Scientist: The target is a bacterial HMA domain-containing protein, possibly just one domain of it: MQPISKYIIFFMMFSGLAFGQSVNINGQKVDVGQEDLVFQVKGLVCSFCAHGLQKGLSKLKFVDKKKYTKGIHTDINHQYVVVGLKKGEEINVDDAIDVITDAGYEVSKFYTNPSGSELKVTERKKDAK

The starting design is a 63-residue minibinder: SHFPPPSPKNAIAYAYRILHELFIRGDEEKFKRVAEILKEYDDDDDDEVDYEVLRKVLRIVDG

How does it sit?

Colleague: All structures and binding effects here are computed, not measured. On the binder's first helix, Y16 lies against target F48, C49, H51 and G52, while A13 and R17 meet target D102 and A103. The second helix covers target C46, F48 and C49, and the acidic stretch after it reaches target K55 and K59.

Scientist: What does L to A at position 19 of the binder do?

Colleague: It is predicted to improve binding, and this becomes the current lead. L19, on the first helix, rests on target F48 and C49; alanine only grazes C49. Binder N10 now reaches target V99, and binder L38 reaches F48, so the smaller residue may let the binder settle differently.

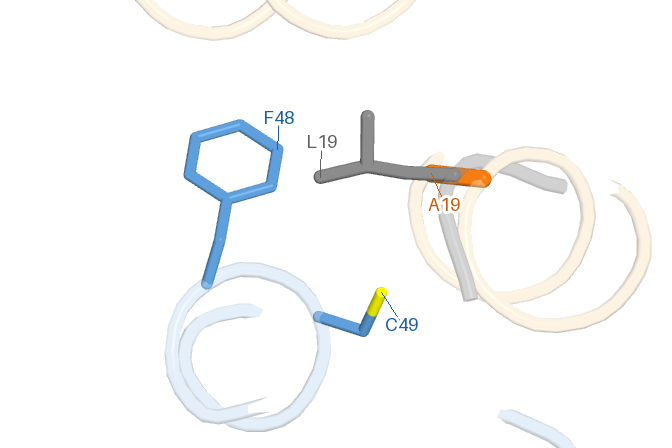
L to A at position 19, with the old side chain gray, the new one orange, and target F48 and C49 blue. Dashes in these pictures mark polar contacts in a single prediction; the discussion ignores those that don't recur across predictions.

Scientist: Building on that, N to L at position 10?

Colleague: The modelled interaction gets weaker. This loop residue still touches target V99, but leucine's side chain cannot keep asparagine's hydrogen bond to target D102. Binder A13 also loses D102 and A103, suggesting that the bond helps seat the helix.

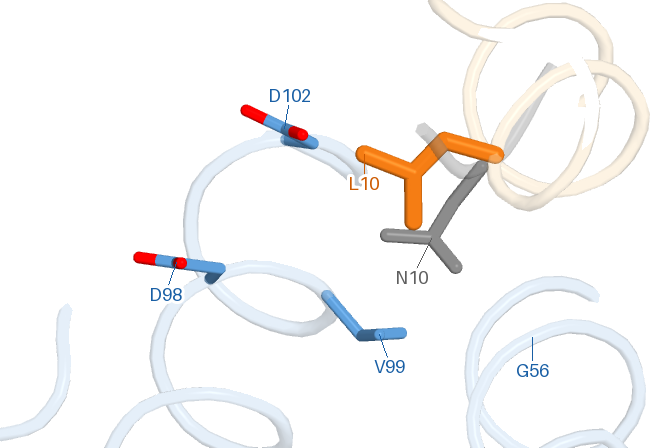
N to L at position 10, near target V99 and D102.

Scientist: Y to L at position 16?

Colleague: That is a far poorer predicted binder, with no reliable placement on the target. Leucine probably cannot match the broad ring's coverage of target F48, C49, H51 and G52.

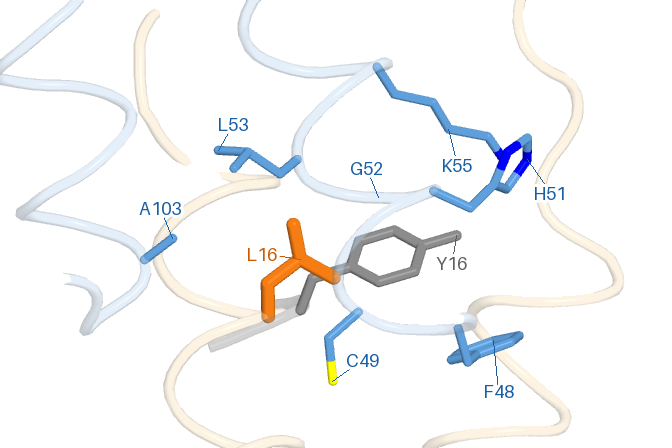
Y to L at position 16, with target F48, C49, H51 and G52.

Scientist: And Y to N at position 16?

Colleague: It too is predicted to bind far worse, and its placement is uncertain. Neither a smaller hydrophobic residue nor a polar one replaces tyrosine, which suggests that this patch needs the ring.

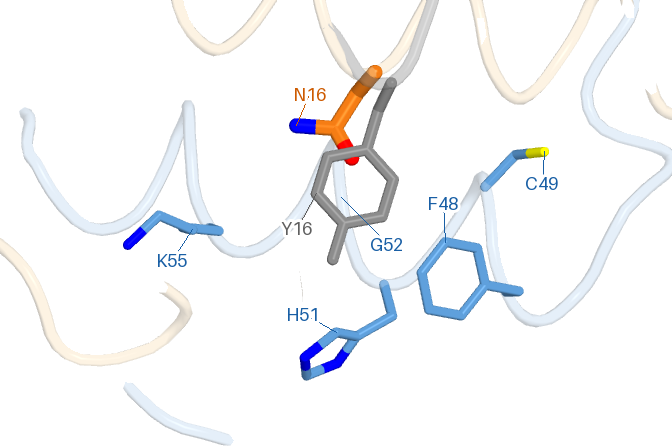
Y to N at position 16, beside target F48, C49, H51 and G52.

Scientist: What about A to W at position 35?

Colleague: This mutation is predicted to impair binding. Both residues touch target F48 from the second helix, but with tryptophan, binder Y16 loses target F48 and C49, and binder H20 loses its hydrogen bond to the backbone of target G43. The rigid bulk may displace the first helix.

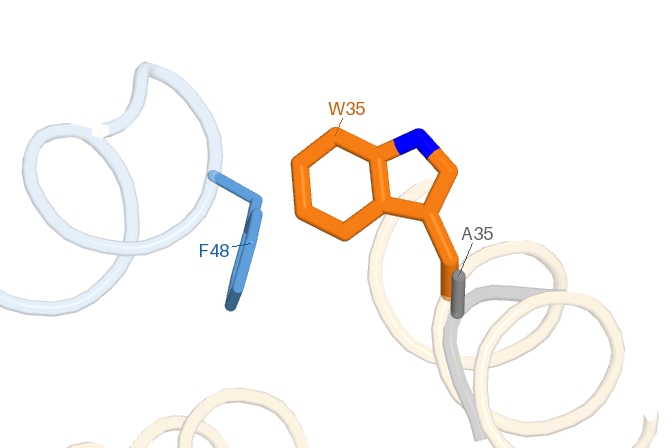
A to W at position 35, next to target F48.

Scientist: I to V at position 12?

Colleague: Predicted binding is about the same, and the current lead keeps isoleucine. Valine still leans on target K55 from the first helix. Binder D45 loses its salt bridge to that lysine at little apparent cost.

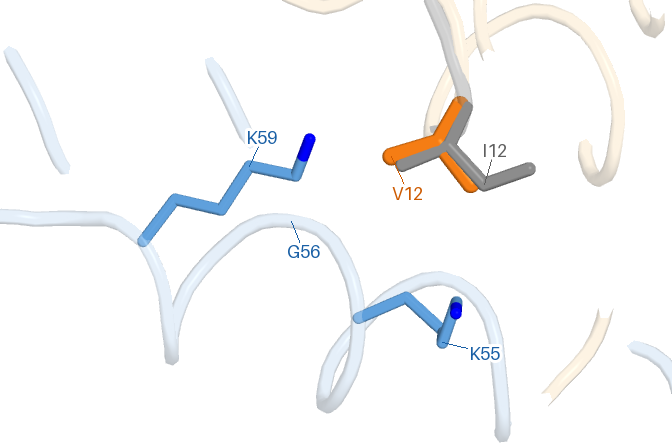
I to V at position 12, with target K55, G56 and K59.

Scientist: And I to S at position 12?

Colleague: The design is predicted to bind worse. Serine hardly reaches target K55, and binder N10 and A13 lose packing, although polar contacts form elsewhere. Position 12 seems to need a hydrophobic group against the lysine's carbon chain.

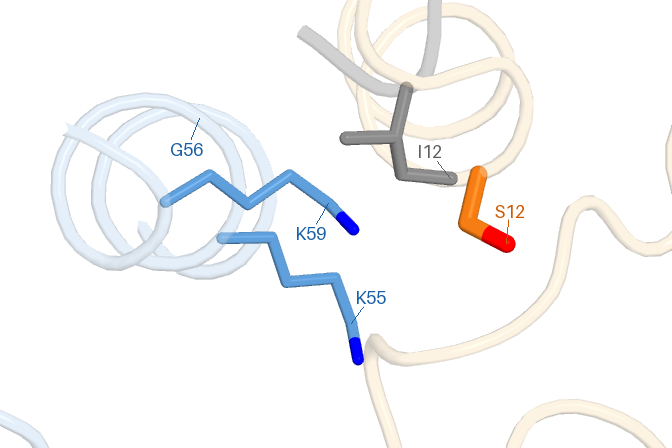
I to S at position 12, near target K55, G56 and K59.

Scientist: The next step combines R to W at position 17, H to Y at position 20, F to L at position 31 and Y to T at position 41. What happens?

Colleague: The modelled interaction gets far weaker, with no dependable bound arrangement. In the current lead, binder R17 and H20 hydrogen-bond to the target backbone at T101 and G43, binder F31 covers target C46, F48 and C49, and binder Y41 skims target K55. Disrupting those bonds could matter, but no single mutation can be blamed.

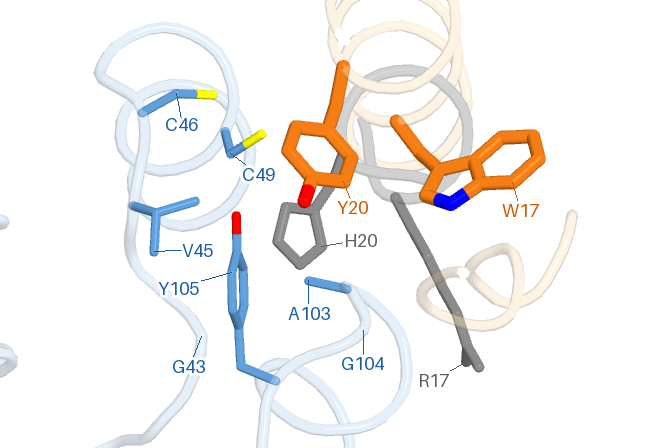
H to Y at position 20 and R to W at position 17, with target G43, C49, G104 and Y105.

Scientist: F to Y at position 31, alone?

Colleague: Predicted binding is essentially unchanged, so phenylalanine stays. Tyrosine keeps target C46 but gives up F48 and C49, suggesting some tolerance at this second-helix site.

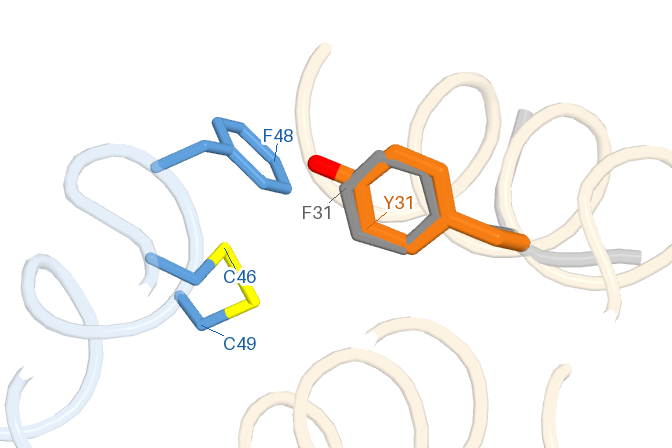
F to Y at position 31, beside target C46, F48 and C49.

Scientist: F to A at position 23?

Colleague: That makes a poorer predicted binder. The first-helix ring covers target V45 and C46, whereas alanine makes no lasting contact. Binder H20 also loses its bond to target G43, so the ring may steady its neighbours.

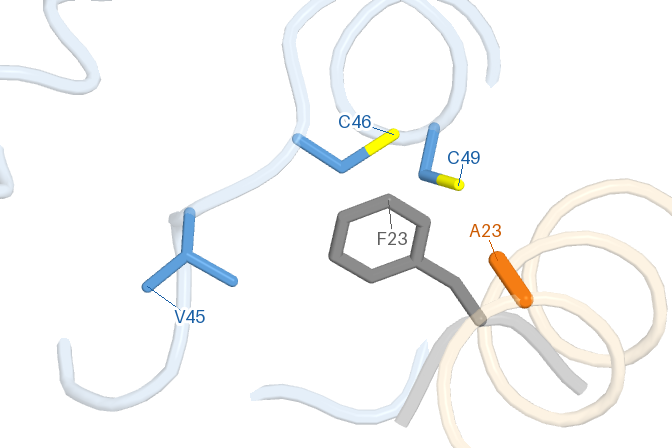
F to A at position 23, with target V45, C46 and C49.

Scientist: How does A to L at position 35 fare?

Colleague: It is predicted to impair binding. Leucine only brushes target F48, where alanine fits closely, and binder R17 and H20 lose their bonds to the target backbone. As with tryptophan, a bulky hydrophobic residue here seems to shift the first helix.

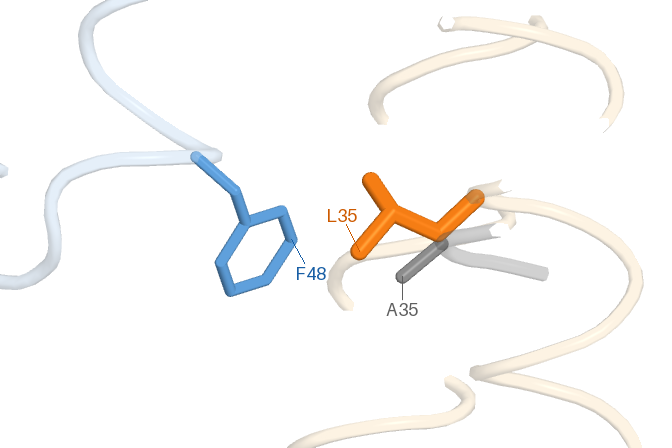
A to L at position 35, beside target F48.

Scientist: K to F at position 9?

Colleague: The modelled interaction weakens. The loop lysine forms a salt bridge with target D95, while phenylalanine merely grazes target D102. A positive charge probably suits this acidic patch better.

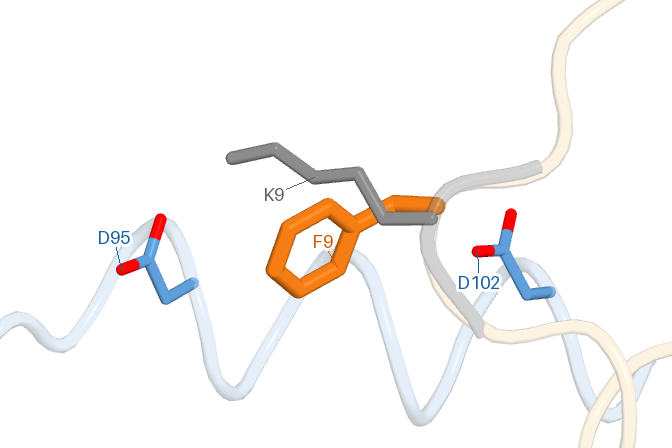
K to F at position 9, with target D95 and D102.

Scientist: A to Y at position 19?

Colleague: This is predicted to bind worse. Alanine's light touch on target C49 gives way to packing against target F48, but binder Y16 loses C49, and binder R17 and H20 lose their bonds to the target backbone. The ring may be too large here.

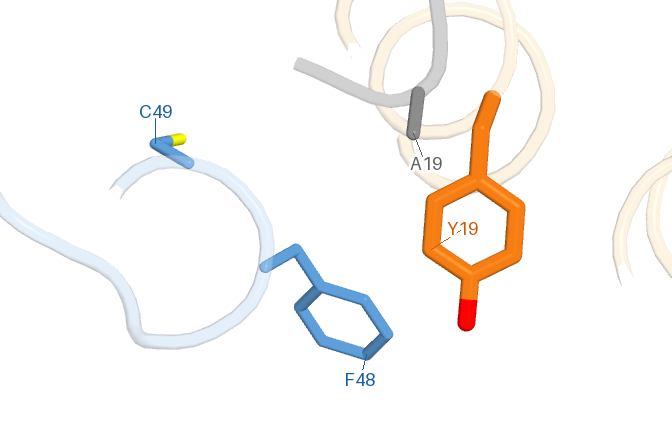
A to Y at position 19, near target F48 and C49.

Scientist: What comes of combining Y to I at position 16, F to Y at position 23, L to Q at position 38 and D to P at position 45?

Colleague: This step is predicted to impair binding severely, leaving no trustworthy placement. It alters the rings covering target V45, C46, F48 and C49, the leucine against target F48, and the loop aspartate paired with target K55. Losing binder Y16 might suffice, given its earlier replacements, but the effects cannot be separated.

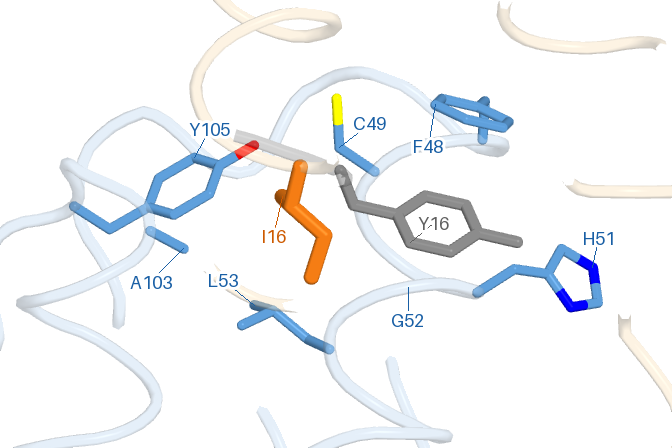
Y to I at position 16, with target F48, C49, H51 and G52.

Scientist: What about A to I at position 13, A to L at position 19, H to R at position 20 and A to K at position 35 together?

Colleague: The result is a better predicted binder, and all four enter the current lead. On the binder's first helix, I13 adds target G56 to D102 and A103, and L19 again rests on target F48 and C49. Binder R20 keeps the backbone bond to target G43 and adds one to G104, while binder R17 switches its bond from target T101 to D102. Binder K35 still meets F48, perhaps bending where tryptophan and leucine cannot. No mutation can take the credit alone, especially as leucine at 19 earlier does worse than alanine.

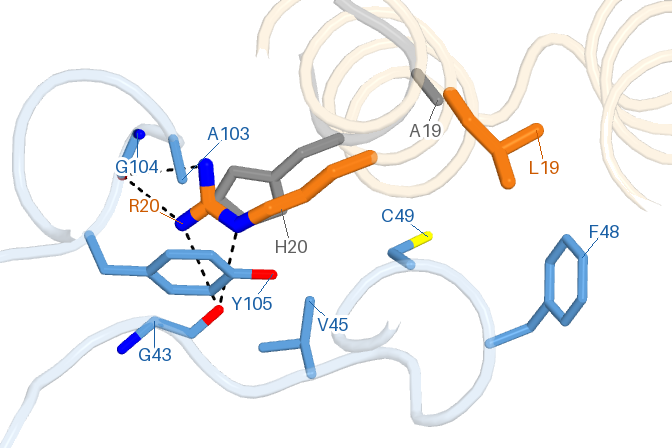
H to R at position 20 and A to L at position 19, with target G43, F48, C49, G104 and Y105.

Scientist: From there, R to N at position 17?

Colleague: The modelled interaction gets weaker. Arginine bonds to the backbone of target D102 and lies along A103 and G104; asparagine keeps only A103, probably because it is too short. Binder R20 also loses its packing against target G43.

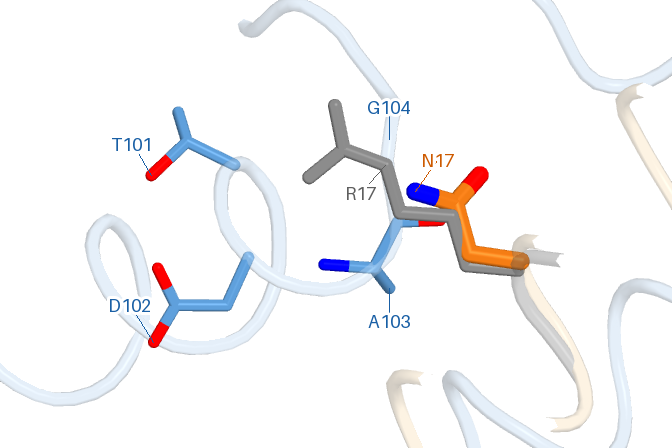
R to N at position 17, near target D102, A103 and G104.

Scientist: And K to H at position 9, I to R at position 12, I to F at position 13 and F to M at position 31 together?

Colleague: That gives a far poorer predicted binder. Binder H9 bonds to target D102 and binder F13 spreads onto target G52 and V99, but binder R12 puts a positive charge beside target K55, and binder M31 lets go of target C46. Repulsion and lost packing may outweigh the gains, though no mutation is isolated.

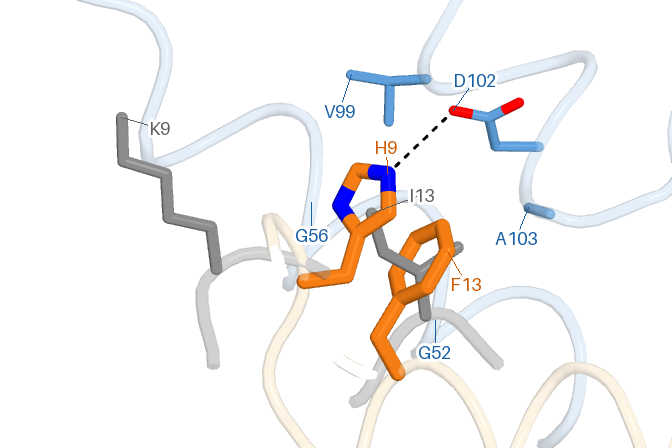
I to F at position 13 and K to H at position 9, with target G52, G56, V99, D102 and A103.

Scientist: D to E at position 44?

Colleague: The modelled interaction gets stronger, and the current lead takes the glutamate. The loop aspartate only skims target K55, whereas binder E44 hydrogen-bonds to it through its own backbone. The loop may shift, but the contacts do not explain why the longer side chain helps.

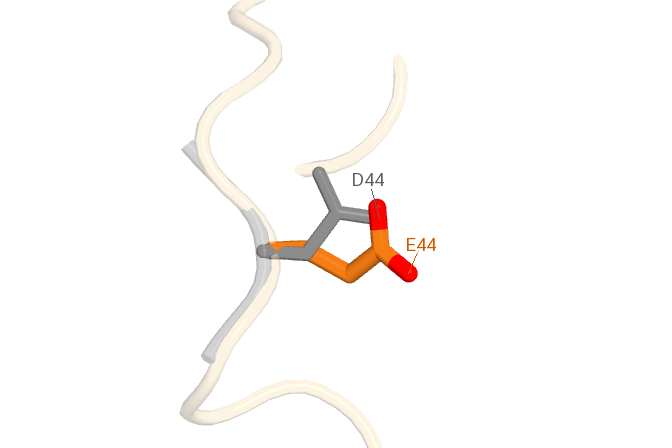
D to E at position 44, with no target residue near enough to be drawn.

Scientist: Which design is best overall?

Colleague: That one, which is predicted to bind far better than the start. It carries I13, R20, K35 and E44, with position 19 back to leucine: SHFPPPSPKNAIIYAYRILRELFIRGDEEKFKRVKEILKEYDDEDDDEVDYEVLRKVLRIVDG

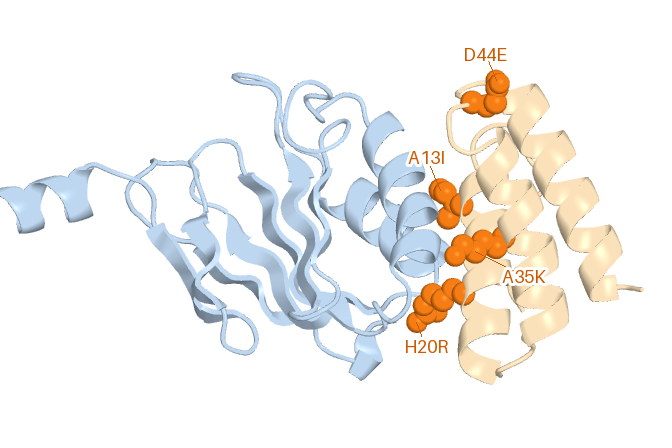
The final complex, with the target pale blue, the binder pale orange, and side chains that differ from the start as orange spheres.

Scientist: So what does this target want from a binder?

Colleague: The predictions favor a helix with tyrosine at 16 against target F48, C49, H51 and G52, phenylalanine at 23 over target V45 and C46, and isoleucine or valine at 12 against target K55. They favor arginine at 17 reaching the target backbone, lysine over phenylalanine at 9, and glutamate at 44 in the acidic stretch facing target K55 and K59. Binder I13, L19, R20 and K35 are supported only as a group. The predictions argue against removing the rings at 16 or 23, a ring at 19, bulky hydrophobic residues at 35 and, less certainly, a positive charge beside target K55.